Side-chain replacements in a minibinder against a bacterial hemerythrin

The starting design is a helical minibinder of 89 residues, set against a methyl-accepting chemotaxis protein/hemerythrin from Caenispirillum. All structures and effects described here come from a structural model and have not been verified by experiment.

Target sequence: MPLIDWQPAYSVGEPQLDQDHQNLVDLINTLHEAWEAGEDLTVLHGIFGELLMYTDYHFQREEGLLAERGYDRLEDQRTAHAALRRRVTDFRARYLAGESPVLTLEIEDFLKTWMMEHILEEDLRYRPLFEDGR

Starting binder: NPEEDRELFNRIVPLFPKLRKEFKKGKAVPKEYIEKVERLEKEYESELLKEILSVLKAYLESVGSGKPVTKEDPREFERIVQEILERLQ

Modelled complex:
Amino acid sequence: MPLIDWQPAYSVGEPQLDQDHQNLVDLINTLHEAWEAGEDLTVLHGIFGELLMYTDYHFQREEGLLAERGYDRLEDQRTAHAALRRRVTDFRARYLAGESPVLTLEIEDFLKTWMMEHILEEDLRYRPLFEDGR
Amino acid sequence: NPEEDRELFNRIVPLFPKLRKEFKKGKAVPKEYIEKVERLEKEYESELLKEILSVLKAYLESVGSGKPVTKEDPREFERIVQEILERLQ
Repeated sequence: MPLIDWQPAYSVGEPQLDQDHQNLVDLINTLHEAWEAGEDLTVLHGIFGELLMYTDYHFQREEGLLAERGYDRLEDQRTAHAALRRRVTDFRARYLAGESPVLTLEIEDFLKTWMMEHILEEDLRYRPLFEDGR
Repeated sequence: NPEEDRELFNRIVPLFPKLRKEFKKGKAVPKEYIEKVERLEKEYESELLKEILSVLKAYLESVGSGKPVTKEDPREFERIVQEILERLQ
């Protein structure tokens, strides 16, 4: 059972960014499913590493595309992205310090909430930049 | 070379979702992904990039065998990922 069910209403009008968002949702759901299945911590660490890499990849792409289009709230996006990077780094540091099972659920819930609120509140604001059919 | 590091990162990262899709179908790692990683190892001279490619290759071989990502210690994988992300900032 997926933690997040992708909806067409989440589309921001740019196929590359929509695919990124769907891939991030898939990773969050994969982390959730592995946790519920009682998978080894080694599996959970691998999925988390993947999530870290893809998040950075996506943020670089998103910020680049928005900069190319002259998005007037680009700094708001960068600020939100920086805040997420710091929170994830903090969760990782706590995880390495031995707070493992509860921390995995905490990170999962944080990512679900941030991903959905960010898409619905911040990313949809830039949808008009891409709605010219391109 | 930060530009080279970012270029390689951007070429590697999208491989992971594609691989997970193939494994969900119950298939072994297609040889084309391993070959692509090997070509990237030859194309880039950065020691950092060789480290991430080595880890990625071990990951692909481990997942293809049906075992968890354990040969390269997943905590080591996350540490290497974090170090790379810090350098790309």

The binder rests on the target through helices 1 and 4. In helix 1, F9, N10, V13, P14, F16 and P17 cover a patch centred on target M53, Y54 and Y57, flanked by salt bridges from binder R6 to target D56 and from binder R20 to target E50. In helix 4, P74, F77, E78, Q82 and L85 lie against target T42, H45, G49, L52, D56 and R92. Every replacement is made in the binder, and each mutant is compared with the baseline, the best design up to that point.

1. F16R replaces a helix 1 phenylalanine that packs against target E50 and M53. The change is predicted to destabilize the complex severely, and no reliable pose emerges. Although arginine could in principle pair with target E50, the position probably needs a nonpolar surface against the methionine.

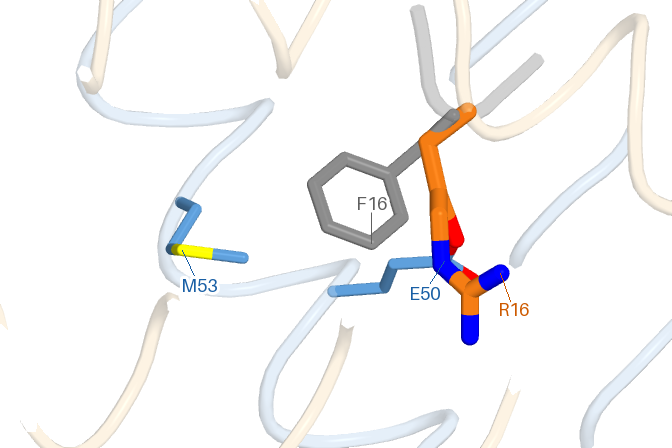
Binder F16R beside target E50 and M53, with the old side chain in gray, the new one in orange and target residues in blue. Throughout, dashed lines are the polar contacts of just the one model drawn; the text goes by what most predictions agree on, which may be fewer bonds.

2. V13W puts the largest side chain where a valine touches target M53, Y54 and Y57. Predicted affinity falls steeply. The model cannot place this mutant with confidence, likely because the space among those three residues is too small for an indole ring.

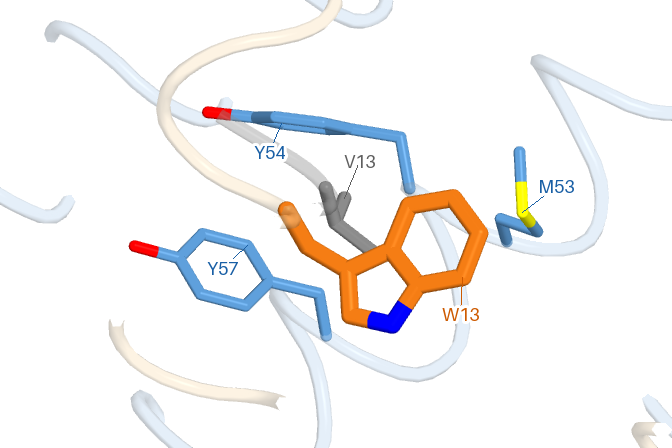
Binder V13W laid onto the baseline pose, with target M53, Y54 and Y57.

3. S65K changes a loop serine that has no lasting contact with the target. The replacement is predicted to be advantageous, and K65 enters the baseline. The lysine makes no steady contact either, so the contacts leave this gain unexplained.

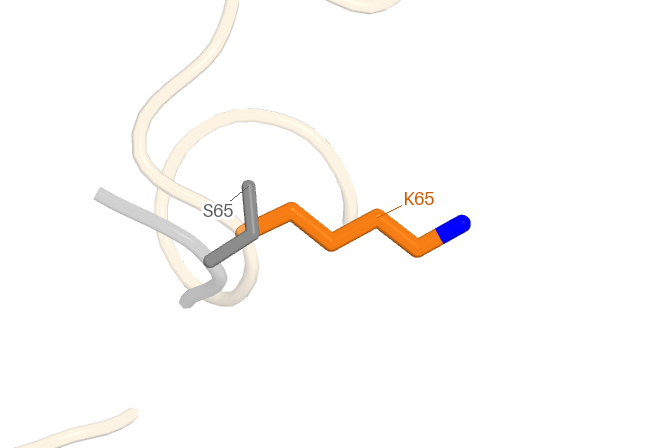
Binder S65K, with no target residue near enough to draw.

4. Q82E gives a negative charge to a helix 4 position that lies against target R92. Predicted affinity rises sharply, and E82 is carried forward. One might expect it to pair with that arginine, but it holds no steady contact. Instead the binder shifts, and helix 4 loses contacts with target T42, H45 and M53. Binder E51 now packs on target M53 and forms a salt bridge with target R92, while binder K25 pairs with target E39. The benefit seems to come from the new seating as a whole.

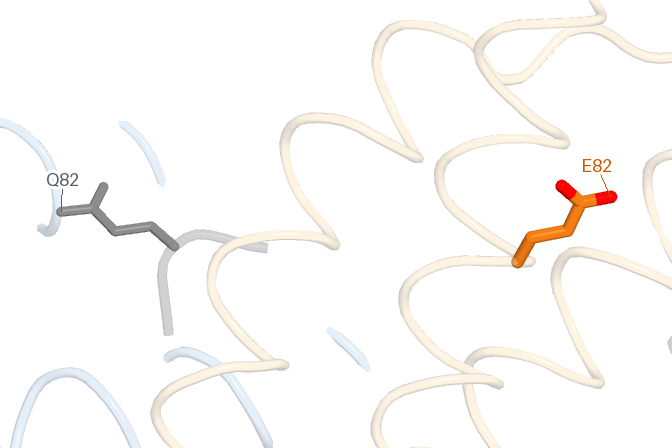
Binder Q82E, with the old binder laid onto the new pose and no target residue within drawing range.

5. I52V removes one carbon from a helix 3 isoleucine that rests on target M53. The modelled interaction gets much weaker. Valine no longer holds the methionine, and the binder shifts, regaining some helix 4 contacts while losing those of its K25 and E51. The reach of isoleucine may be needed to maintain the baseline pose.

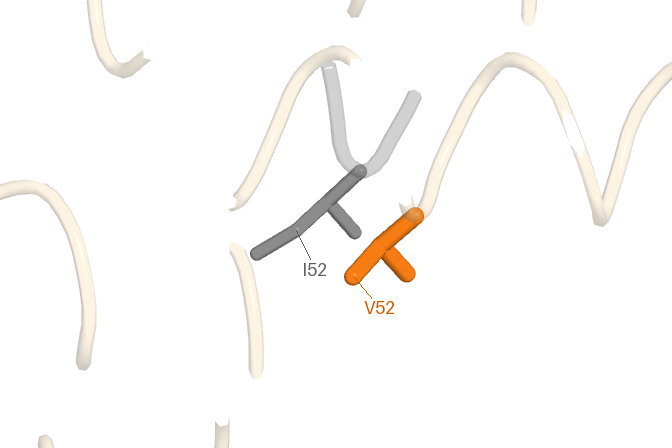
Binder I52V, with the old binder superposed on the new pose and no target residue close enough to show.

6. F9H exchanges a helix 1 phenylalanine, packed against target M53 and Y57, for a smaller, polar ring. This is predicted to be very damaging. Histidine keeps both neighbours, touches target D56 and donates a hydrogen bond to the backbone of target M53, but the pose moves and binder K25 and E51 lose their partners. A new hydrogen bond apparently cannot make up for a large hydrophobic ring.

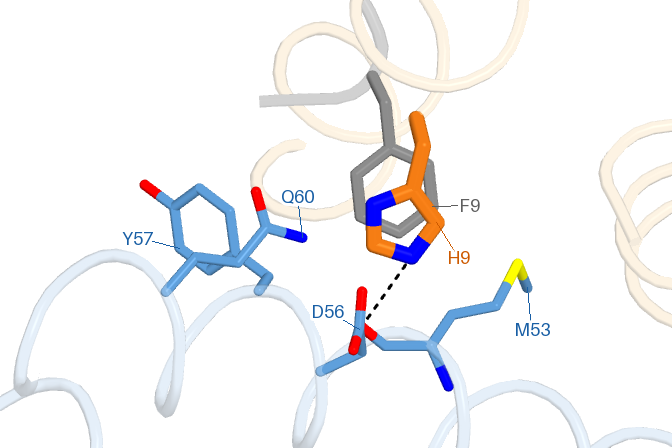
Binder F9H among target M53, D56, Y57 and Q60.

7. I52N tries a polar amide in place of the isoleucine on target M53. Predicted affinity decreases greatly. Asparagine makes no steady contact, and in the shifted pose binder F16 and E51 also leave the methionine, while binder R75 pairs with target D40. Together with valine, this suggests that the position needs a nonpolar side chain of sufficient length.

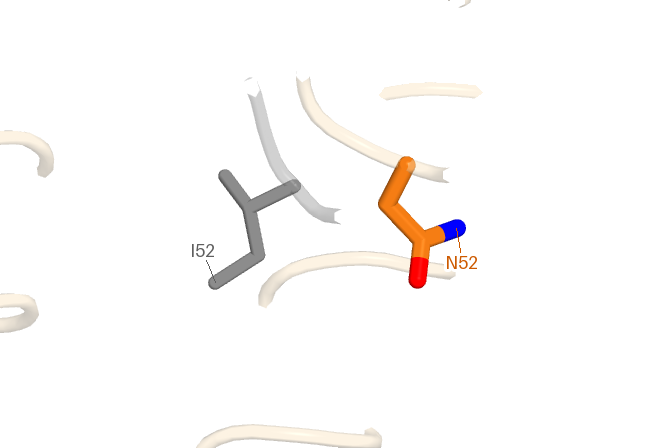
Binder I52N, with the old binder overlaid on the new pose and no target residue nearby to draw.

8. K25L replaces the helix 1 lysine that forms a salt bridge with target E39. The change is predicted to be tolerated, with no real gain, so K25 stays. Leucine finds no steady partner. The lost bridge probably contributes little, as is common for ion pairs exposed to water.

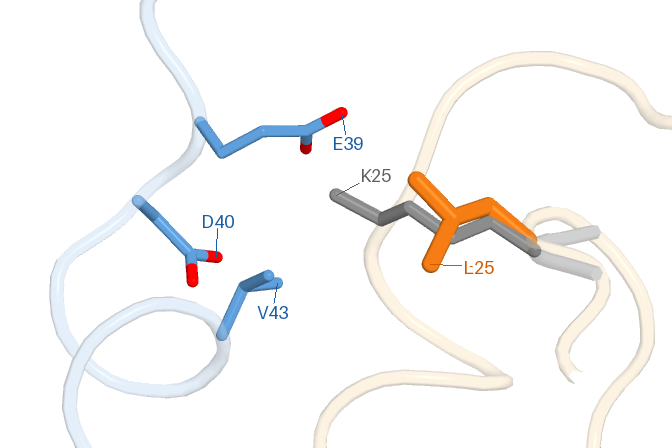
Binder K25L near target E39, D40 and V43.

9. R20A trims a helix 1 arginine that packs against target L27 and E50 and forms a salt bridge with the latter. The complex is predicted to be strongly destabilized, and the model finds no dependable pose. Unlike binder K25, this residue supplies packing as well as charge, which may explain its importance. Alanine removes both, so their shares cannot be separated.

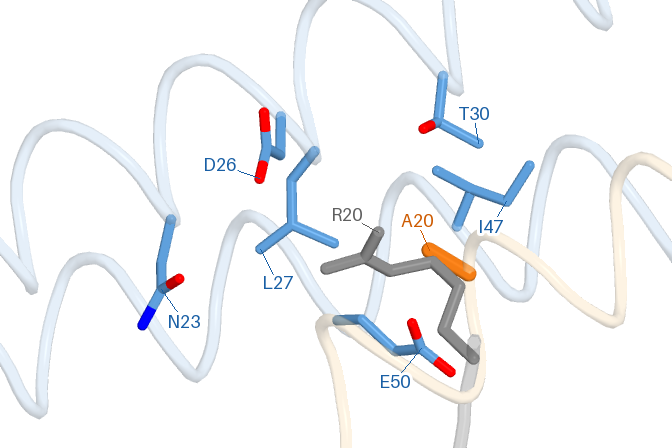
Binder R20A with target N23, D26, L27, T30, I47 and E50.

10. A58K lengthens a helix 3 alanine that only grazes target T42 and G46. Predicted affinity drops a long way. Lysine gains no steady contact, and the binder moves: its E78 reaches target H45 and R92, while its R20 loses packing on target E50 and its E51 leaves target M53. The light original contact may mark a close approach with little room for a long side chain.

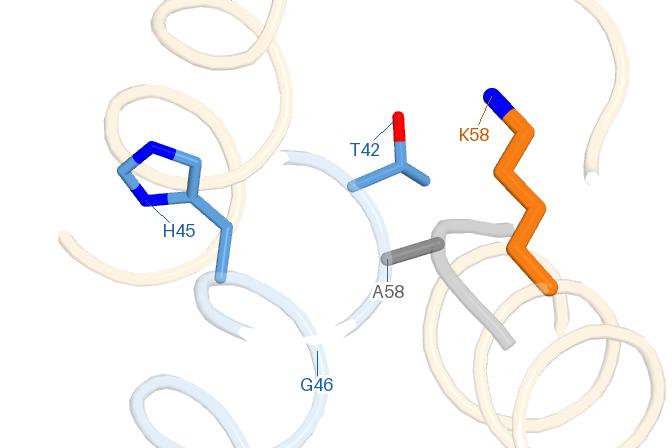
Binder A58K facing target T42, H45 and G46.

11. V55Y places a phenol ring where a helix 3 valine sits on target G49, E50 and M53. The mutant is predicted to be far less stable as a complex. Tyrosine does not keep these contacts, and binder Y59 loses its hydrogen bond to the backbone of target G46. Binder K24 gains a salt bridge to target E33, but the ring is probably too bulky for this spot.

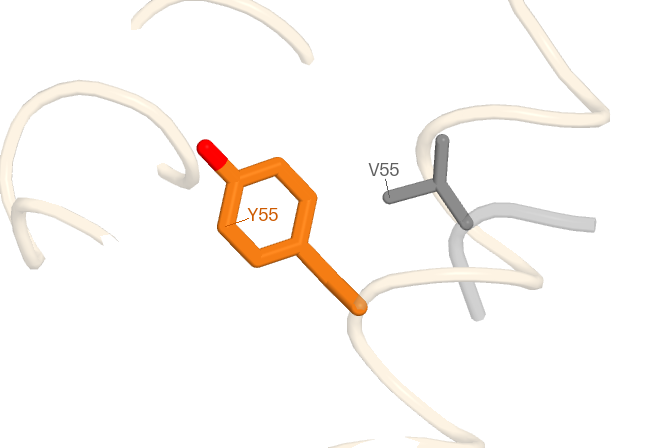
Binder V55Y, with the old binder laid onto the new pose and no target residue in range.

12. G26V adds a branched side chain to a loop glycine with no steady target contact. The modelled interaction gets stronger, and V26 joins the baseline. Valine itself stays clear of the target. Elsewhere, binder S62 gains a hydrogen bond to the backbone of target T42 and packs on target V43, and binder K65 meets target D40, while the salt bridges of binder K25 and E51 disappear. A less flexible loop may adjust the fit indirectly.

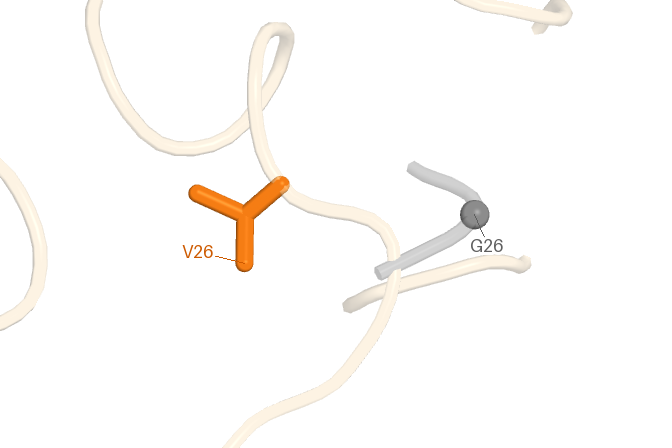
Binder G26V, with the old binder superposed on the new pose and no target residue near enough to show.

13. F9W enlarges the aromatic ring that lies on target M53 and Y57. Predicted affinity is essentially unchanged, and the baseline keeps F9. Tryptophan retains both contacts and adds target D56, although binder I52 loses touch with the methionine. Set beside histidine, this suggests that a large, mostly nonpolar ring is what matters here.

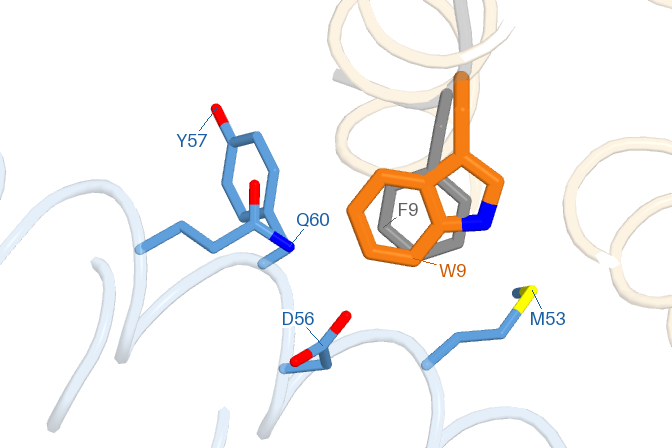
Binder F9W among target M53, D56, Y57 and Q60.

14. R6L replaces a helix 1 arginine that pairs with target D56 and packs on target Q60. The predicted effect is neutral, so R6 remains. Leucine only brushes the glutamine, binder E51 comes near the like charge of target D56, and binder K67 gains contact with target A37. This salt bridge at the rim appears dispensable.

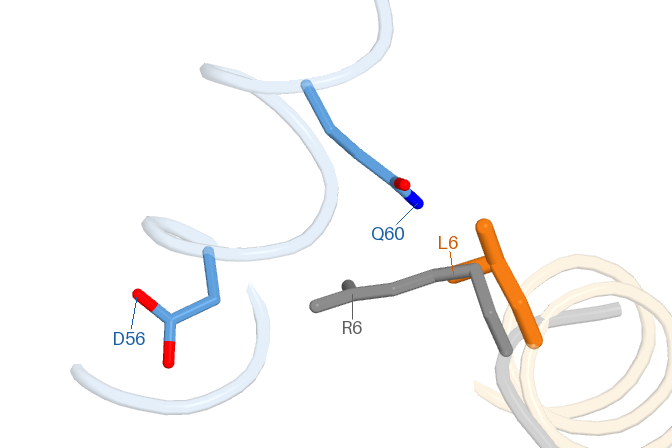
Binder R6L beside target D56 and Q60.

15. E61T shortens and neutralizes a helix 3 glutamate that skims target T42. The modelled interaction is about as strong as before, and the replacement is not kept. Threonine makes no steady contact, while neighbouring binder S62 packs on target T42. The glutamate probably adds little to the interface.

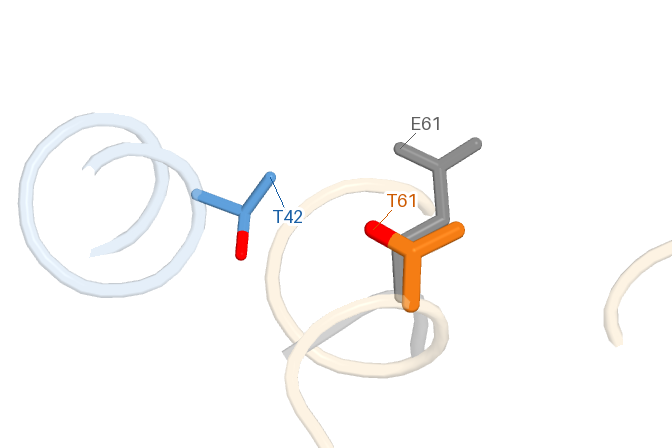
Binder E61T next to target T42.

16. V13Y offers another aromatic ring in place of the valine among target M53, Y54 and Y57. It is predicted to be highly damaging, and no trustworthy pose results. Since tryptophan has the same effect, crowding is the likeliest cause.

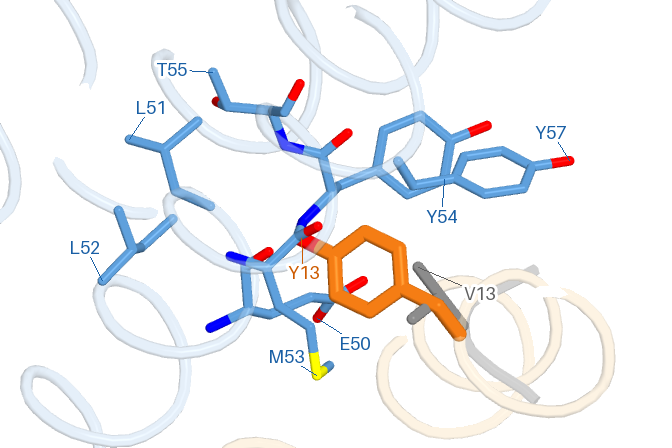
Binder V13Y laid onto the baseline pose, with target residues including M53, Y54 and Y57.

17. F16K puts a flexible amine where phenylalanine covers target E50 and M53. Predicted affinity falls heavily, and the binder's placement becomes uncertain. As with arginine, a possible ion pair seems a poor exchange for aromatic packing.

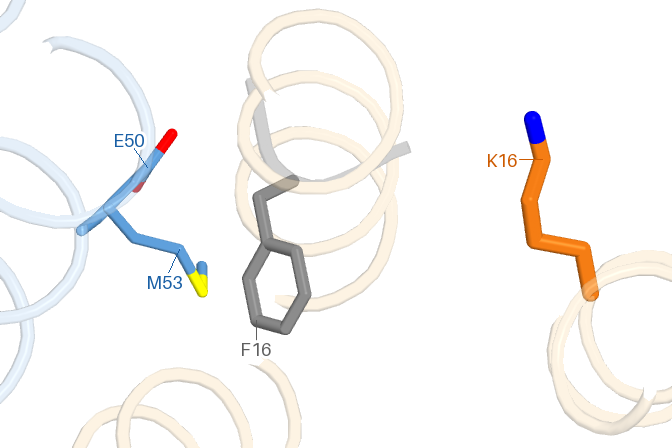
Binder F16K overlaid on the baseline pose, with target E50 and M53.

18. A58P introduces proline at the helix 3 alanine lightly touching target T42, H45 and G46. The replacement is predicted to destabilize the complex greatly. Proline makes no steady contact, binder Y59 loses its packing on target G46 and E50, and binder R20 loses its packing on target E50. Lacking a backbone NH, proline may distort the helix. Both replacements here point to a need for a small residue that suits a helix.

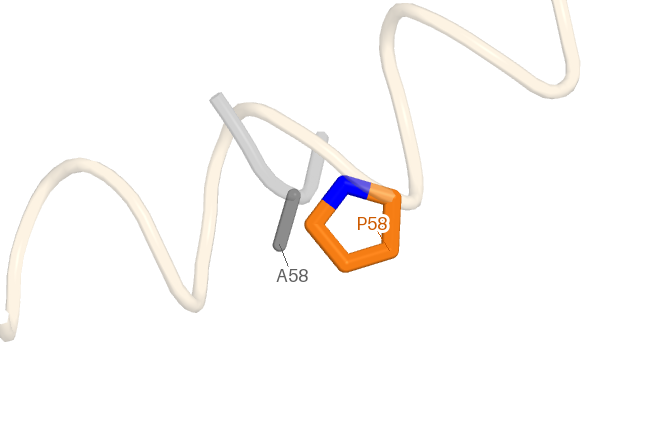
Binder A58P, with the old binder laid onto the new pose and no target residue close enough to draw.

The best design overall is mutant 12, carrying G26V, S65K and Q82E. Its predicted affinity is far above that of the starting design, and its interface is modelled with confidence.

Final binder: NPEEDRELFNRIVPLFPKLRKEFKKVKAVPKEYIEKVERLEKEYESELLKEILSVLKAYLESVGKGKPVTKEDPREFERIVEEILERLQ

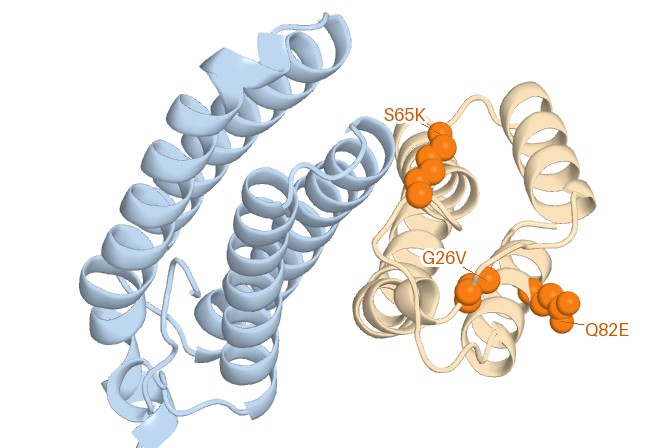
The whole final complex, with the target in pale blue, the binder in pale orange and the side chains that differ from the start as orange spheres.

The predictions favor a binder that surrounds target M53 with well-fitted nonpolar side chains from helices 1 and 3. On helix 1, that means phenylalanine or tryptophan at position 9, a compact valine at 13 and phenylalanine at 16, with arginine at 20 reaching target L27 and E50. On helix 3, they favor isoleucine at 52, valine at 55 and alanine at 58. Binder Y59 and S62, not themselves varied, add hydrogen bonds to the target backbone at G46, T42 and V43. Binder V26, K65 and E82 are favored too, though their benefit appears largely indirect, whereas the charges at binder positions 6, 25 and 61 seem optional. The changes to avoid are bulky rings at binder positions 13 and 55, positive charge at 16, smaller or more polar residues at 9 and 52, truncation at 20, and lysine or proline at 58.